Researcher: The target is the DNA repair protein RecO from Candidatus Tagabacteria, possibly just one domain of it: MSYRVYTTEAVILKKADIGEADKLFSFFTKDFGRLEIKAQGARYLKSKLRYHLSGRAILKISFVGSNGEYWRLVGCNEQIVFDNIKNDFLKTKSTERVLSFVERLIQGQQKDEKLWNALVESFVLINTRSFACFDLKKFEQEMFAKFLAELGYGGADIESALEKSML

The starting design is a 79-residue minibinder: MFPFFGRFSPEDRKELLRLLKKFKRLIKSGSSKEVRKAAFEELKKFIKKLRKEYPKFLNSAKGQTDFFIFIFMYVFDEV

This is the structural model for those sequences.
């Protein structure tokens, strides 16, 4: 068997330690929806990946595997860096809330190009606009409404959306 | 912040906030999924009651969206 290398744009939704030295990353990807991808050990975690996997950039990731439980990360670099988010505590917290909202509502591995575009737009706007704290919270409310509409929760499914996001 | 909240009776607002505060505490304490699910079922039952009592608002697309966002921001606000 050969290992095909896949490449996509991605953002980090979540990370967790697995085993002694590995991390499991949950990515939202442009081309493959949500994926769970293992980053090997101290080599990746202590070098470039820790820097690039901060959740404040659009990444380009490469991954392989198919015979194990997880995809395996083989490359990662920053494609778009949001410098103003990195240097602003309020923008950093806003981005974290946006990512948490999306992470709790994405339950499958389906590609969702409209959601991807909306998420990237939200980061671009958080990065480029001047906000007071209350303006950021209002902007987040507007973006969350967009995300709900794209995910199909804008109808009679509030209890289902709450269950998916809360549990 | 959300004008719809004033449309609920004082009793319904109090009960909604009680249930949300309870759930927020469970999230902050790192409670198991089983414990959170039990508290969520209590909240879910109350939300169904509210939909019966305030159908024009809570069955509209905008009302449901605003209500969900309110709940999400209340529960997951770190303040």
């Amino acid at each position: 068997m050969s290992y095909r290398v896949y490449t996509t744009e991605a953002v980090i939704l979540k990370k967790a330690d697995i085993g002694e030295a590995d991390k499991l990353f949950s990515f939202f990807t442009k081309d493959f929806g949500r994926l769970e991808i293992k980053a090997q050990g101290a080599r990746y975690l202590k070098s470039k990946l820790r820097y690039h996997l901060s959740g404040r950039a659009i990444l380009k990731i490469s991954f392989v595997g198919s015979n194990g439980e997880y995809w395996r990360l083989v490359g990662c670099n920053e494609q778009i860096v949001f410098d103003n988010i990195k240097n602003d505590f309020l923008k950093t917290k806003s981005t974290e809330r946006v990512l948490s909202f999306v992470e709790r509502l994405i339950q499958g591995q389906q590609k969702d190009e409209k959601l991807w575009n909306a998420l990237v737009e939200s980061f671009v706007l958080i990065n480029t606009r001047s906000f007071a704290c209350f303006d950021l919270k209002k902007f987040e409310q507007e973006m969350f409404a967009k995300f709900l509409a794209e995910l199909g929760y804008g109808g009679a499914d509030i209890e289902s959306a709450l269950e998916k996001s809360m549990l | 912040m959300f004008p719809f909240f004033g449309r609920f009776s004082p009793e319904d607002r109090k009960e909604l906030l009680r249930l949300l505060k309870k759930f927020k505490r469970l999230i902050k304490s790192g409670s198991s999924k089983e414990v959170r699910k039990a508290a969520f079922e209590e909240l879910k039952k109350f939300i169904k009651k509210l939909r019966k009592e305030y159908p024009k608002f809570l069955n509209s697309a905008k009302g449901q969206t605003d209500f969900f966002i309110f709940i999400f921001m209340y529960v997951f606000d770190e303040v």

What does the site look like?

Modeller: It is mostly helical. The binder's helix 5 lies on a hydrophobic surface that includes target F101, F144, L148, I158 and L162, while its helix 3 runs past target E159, E163 and L167. Any residue numbered above 79 belongs to the target. All structures and binding effects here are computed, not measured. Each round is compared with the reference, the best design so far.

Researcher: Is binding worse or better with V75A/E78R?

Modeller: Worse, by prediction. Binder V75 rests on target M166, and E78 forms a salt bridge with K93. Alanine offers less surface, and arginine would bring like charges together. Either could matter, but the variant has no reliable pose to inspect.

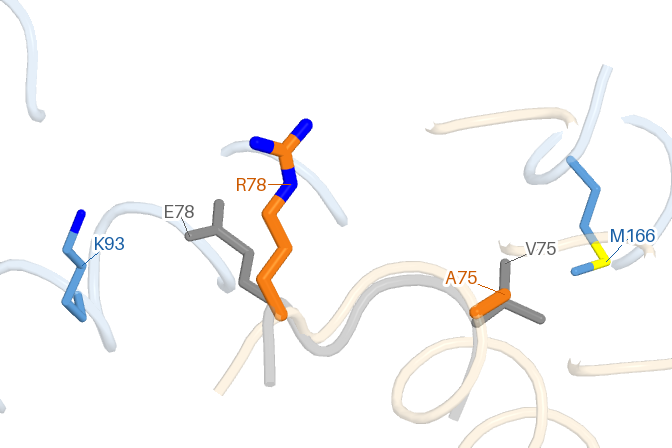
V75A/E78R near target K93 and M166, with old side chains gray, new ones orange and target residues blue, as in all the close-ups. Here and below, any dashes link polar atoms that lie close in one sampled model; the text follows the consensus of the predictions, so the two can differ.

Researcher: Claim: K37R/K44L binds better than the reference. Agree or disagree?

Modeller: Agree, it is predicted to bind better and becomes the reference. R37 keeps the lysine's contact with target L167. On the same helix, L44 settles against E159, which K44 only grazes, and binder E41 no longer sits near the like-charged E163. Closer packing and less repulsion may both help.

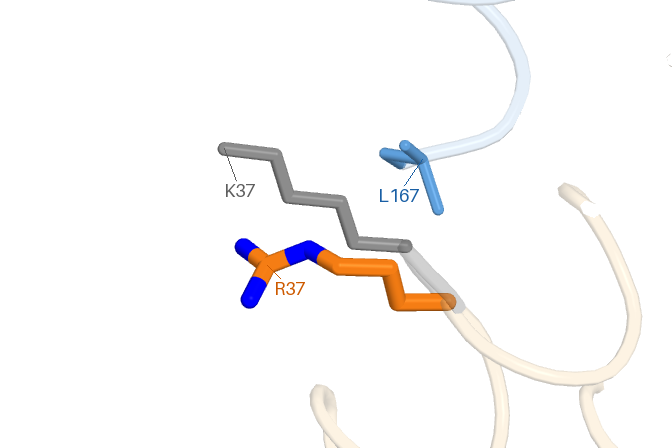
K37R beside target L167.

Researcher: Should I prioritize F23N/F68K?

Modeller: No, predicted binding falls sharply, and no dependable pose emerges. F68, on helix 5, nestles among target F101, L105, L148, I158, A161 and L162, where a charge would probably be costly to bury. F23N also removes a ring from helix 2 that touches M166, so the blame cannot be divided.

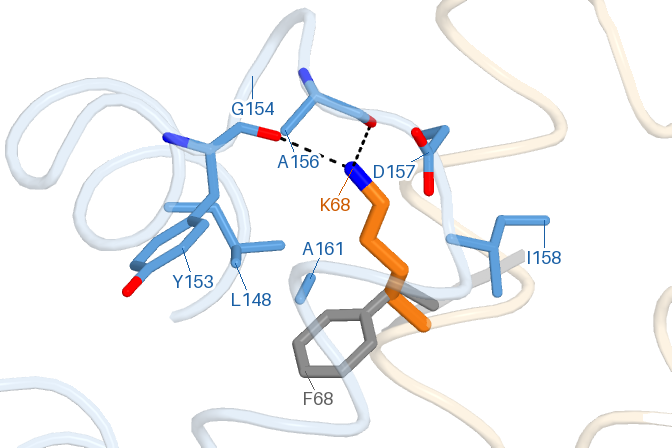
F68K with target L148, I158, A161 and neighbouring residues.

Researcher: Is I47S/T65H tolerated without loss of affinity?

Modeller: No, predicted affinity drops. Position 47, on helix 3, only brushes target L162 with either side chain. On helix 5, H65 trades threonine's A145 contact for L148, A149 and Y153, with a hydrogen bond to the Y153 backbone, while binder Q64 leaves A156. These contacts don't readily explain the loss.

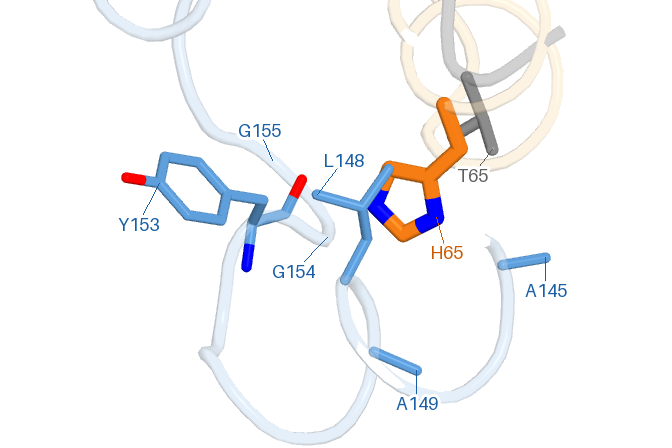
T65H with target A145, L148, A149 and Y153.

Researcher: Assess whether F68Y/M73G is likely to gain or lose affinity.

Modeller: Likely to lose a great deal. Y68 hydrogen-bonds to target S165 but gives up L105. G73 loses methionine's packing on Q141 and F144, and glycine tends to destabilize a helix. The F2 contact with Q141 and the D77 salt bridge to K137 also disappear. Either replacement could be responsible.

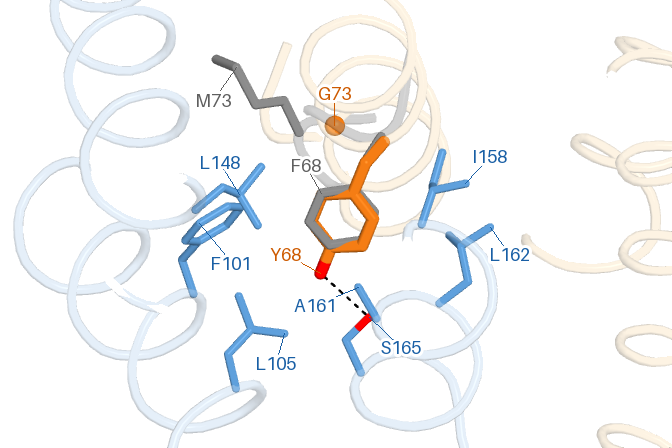
F68Y/M73G with target F101, L105, L148, L162 and S165.

Researcher: Does I47F/I69R give better affinity than the reference has?

Modeller: No, far poorer predicted affinity, with no trustworthy pose. I69, on helix 5, fits against target Q141, F144, A145 and L148, a largely nonpolar patch that probably suits arginine badly. The bulkier F47, at the interface edge, may contribute too.

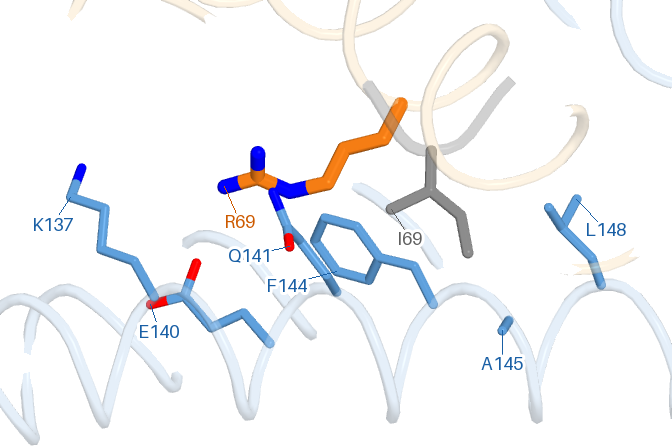
I69R with target Q141, F144, A145 and L148.

Researcher: Is binding worse or better with F2V/F72I?

Modeller: The prediction is worse. In the N-terminal loop, V2 loses the ring's contact with target Q141. On helix 5, F72 spans F101, R104, S165 and M166, whereas I72 keeps only F101 and M166. A new salt bridge from binder R51 to D157 apparently doesn't compensate.

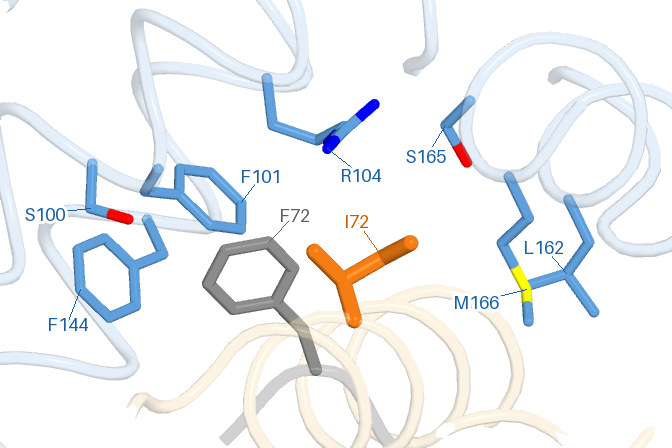
F72I with target F101, R104, S165 and M166.

Researcher: Claim: F2Y/F72L is a better binder than the reference. Agree or disagree?

Modeller: Disagree; it is expected to bind worse. Y2 hardly reaches target Q141. L72 touches F101 and L105 but, like isoleucine, misses R104 and S165. That suggests a ring suits position 72, though both rounds also change position 2.

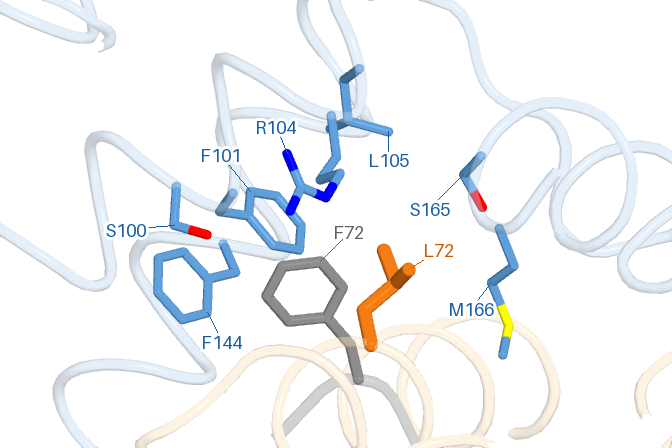
F72L with target F101, R104, L105 and S165.

Researcher: Should I prioritize L44Y/T65V?

Modeller: No particular reason; predicted binding is about unchanged, so the reference stays. Y44 adds a hydrogen bond to its packing on target E159, and V65 touches L148 as well as A145. Losses elsewhere, including K48 on E159 and M73 on Q141, may offset those gains.

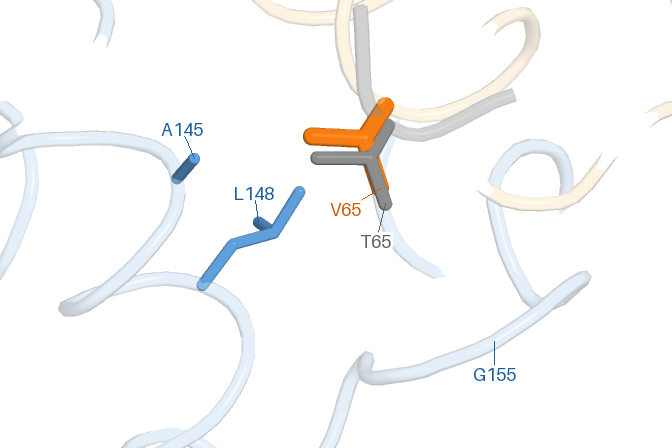
T65V with target A145, L148 and G155.

Researcher: Is F40Y/K48Q tolerated without loss of affinity?

Modeller: Yes, predicted affinity even improves, and both replacements carry forward. On helix 3, Y40 retains phenylalanine's packing on target L162, E163, M166 and L167, and adds hydrogen bonds to the backbone of E159 and E163. Q48 hydrogen-bonds to E159, where lysine simply rests against it. These bonds plausibly outweigh the lost salt bridge between D77 and K137.

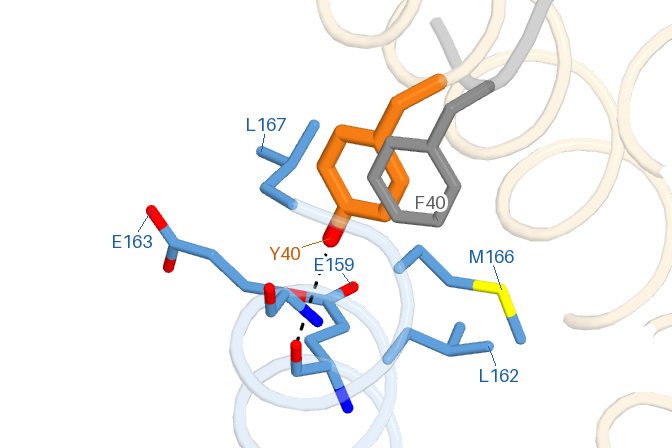
F40Y with target E159, L162, E163, M166 and L167.

Researcher: Assess whether F72L/E78L is likely to gain or lose affinity.

Modeller: Likely to lose heavily. L72 holds only target F101, again giving up R104 and S165. In the C-terminal loop, L78 exchanges the K93 salt bridge for packing on R97 and F101. Helix 3 also loses contacts with M166 and L167, so the effect seems to spread beyond the replaced positions.

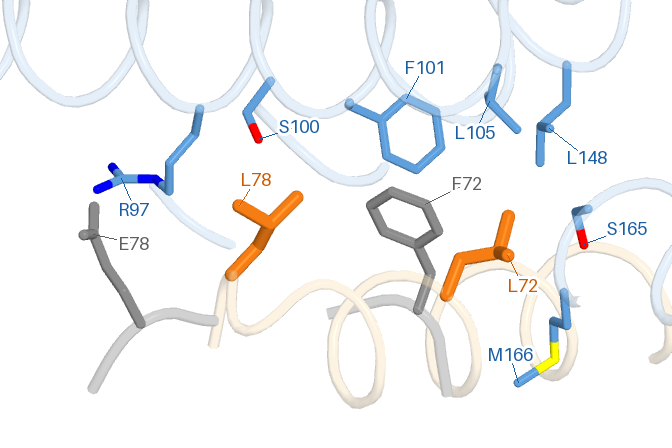
F72L/E78L with target R97, F101, S165 and M166.

Researcher: Does M1S/F72Y give better affinity than the reference has?

Modeller: Yes, better computed affinity, making this the new reference. Y72 preserves the ring's contacts, adds target F144 and hydrogen-bonds to R104. S1 makes a backbone hydrogen bond to Q141, where methionine has no stable contact, and M73 regains Q141. A ring with a polar tip seems to suit this mixed surface, though serine may share the credit.

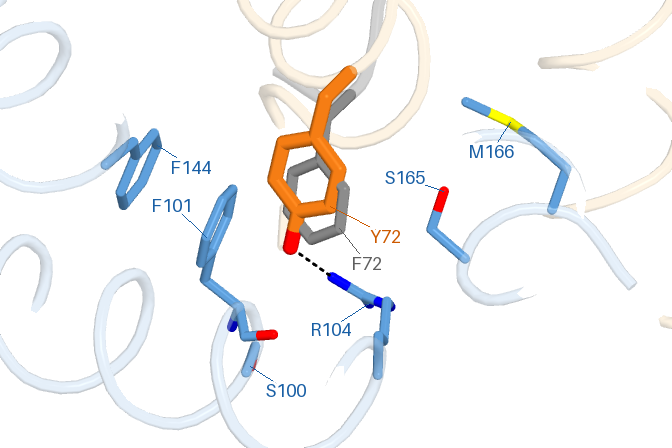
F72Y with target F101, R104, F144 and S165.

Researcher: Is binding worse or better with Y40I/T65I?

Modeller: Much worse, as modelled. I40 keeps target M166 and L167 but loses both the hydrogen bonds to the backbone and the packing on L162 and E163. The Q48 bond to E159 goes too. I65 keeps A145 and adds G154, so the visible damage lies mainly around position 40.

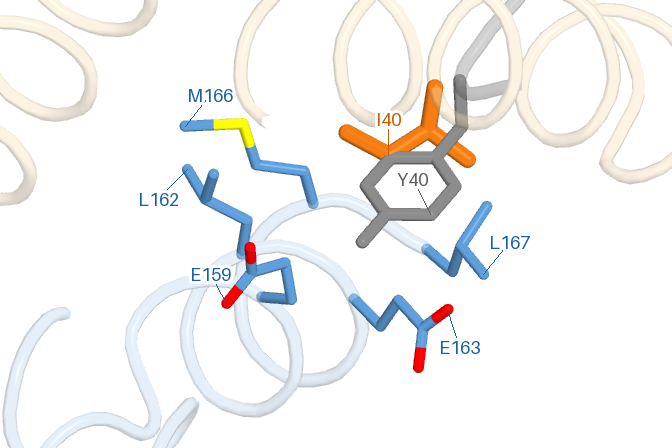
Y40I with target E159, L162, E163, M166 and L167.

Researcher: Claim: L44E/V75A binds better than the reference. Agree or disagree?

Modeller: Disagree; predicted binding is far weaker, and the pose shifts. E44 loses leucine's contact with target E159, A75 loses M166, and the R51 salt bridge to E159 breaks. Repulsion between glutamates is a plausible cause, but so is the smaller side chain at 75.

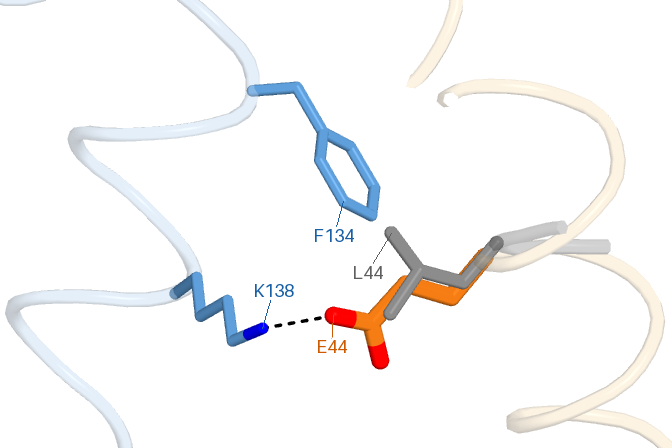
L44E with target F134 and K138, the old binder laid onto the new pose.

Researcher: Should I prioritize R51K/T65I?

Modeller: No particular reason; predicted binding stays about level. K51 maintains the salt bridge from helix 3 to target E159, and I65 touches L148 as well as A145. Since T65I is tolerated here, Y40I probably drove the earlier loss.

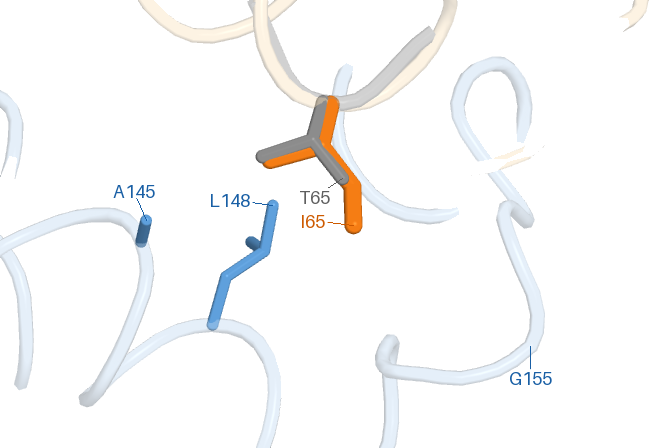
T65I with target A145, L148 and G155.

Researcher: Which design comes out best overall?

Modeller: The one carrying M1S/K37R/F40Y/K44L/K48Q/F72Y. It has a confidently modelled interface and is predicted to bind far better than the start: SFPFFGRFSPEDRKELLRLLKKFKRLIKSGSSKEVRRAAYEELLKFIQKLRKEYPKFLNSAKGQTDFFIFIYMYVFDEV

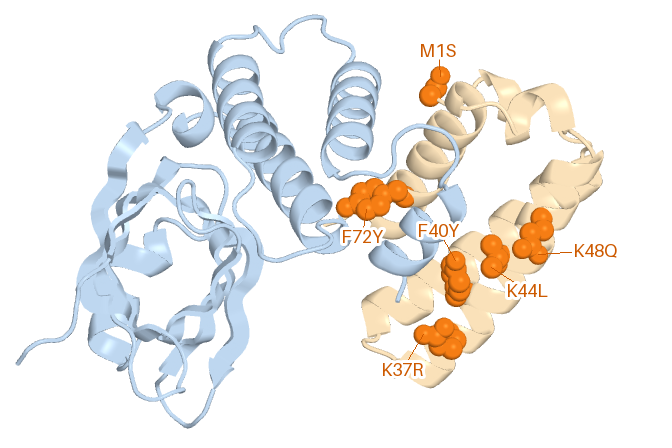
The whole final complex, with the target pale blue, the binder pale orange and side chains that differ from the start as orange spheres.

Researcher: What does this target want from a binder?

Modeller: The predictions favor a hydrophobic face on helix 5, with F68 and I69 at its centre, M73 against target F144 and V75 against M166. They favor tyrosines at 40 and 72, which keep ring packing while hydrogen-bonding to the target's backbone and R104, respectively. Around target E159, they favor leucine or tyrosine at 44, glutamine at 48 and a positive charge at 51. Position 65 accepts threonine, valine or isoleucine.

They disfavor charges at 68 or 69, an acid at 44, aliphatic replacements for the rings at 40 and 72, and shrinking 73 or 75. Replacements always come in pairs here, so each single-position preference remains an inference.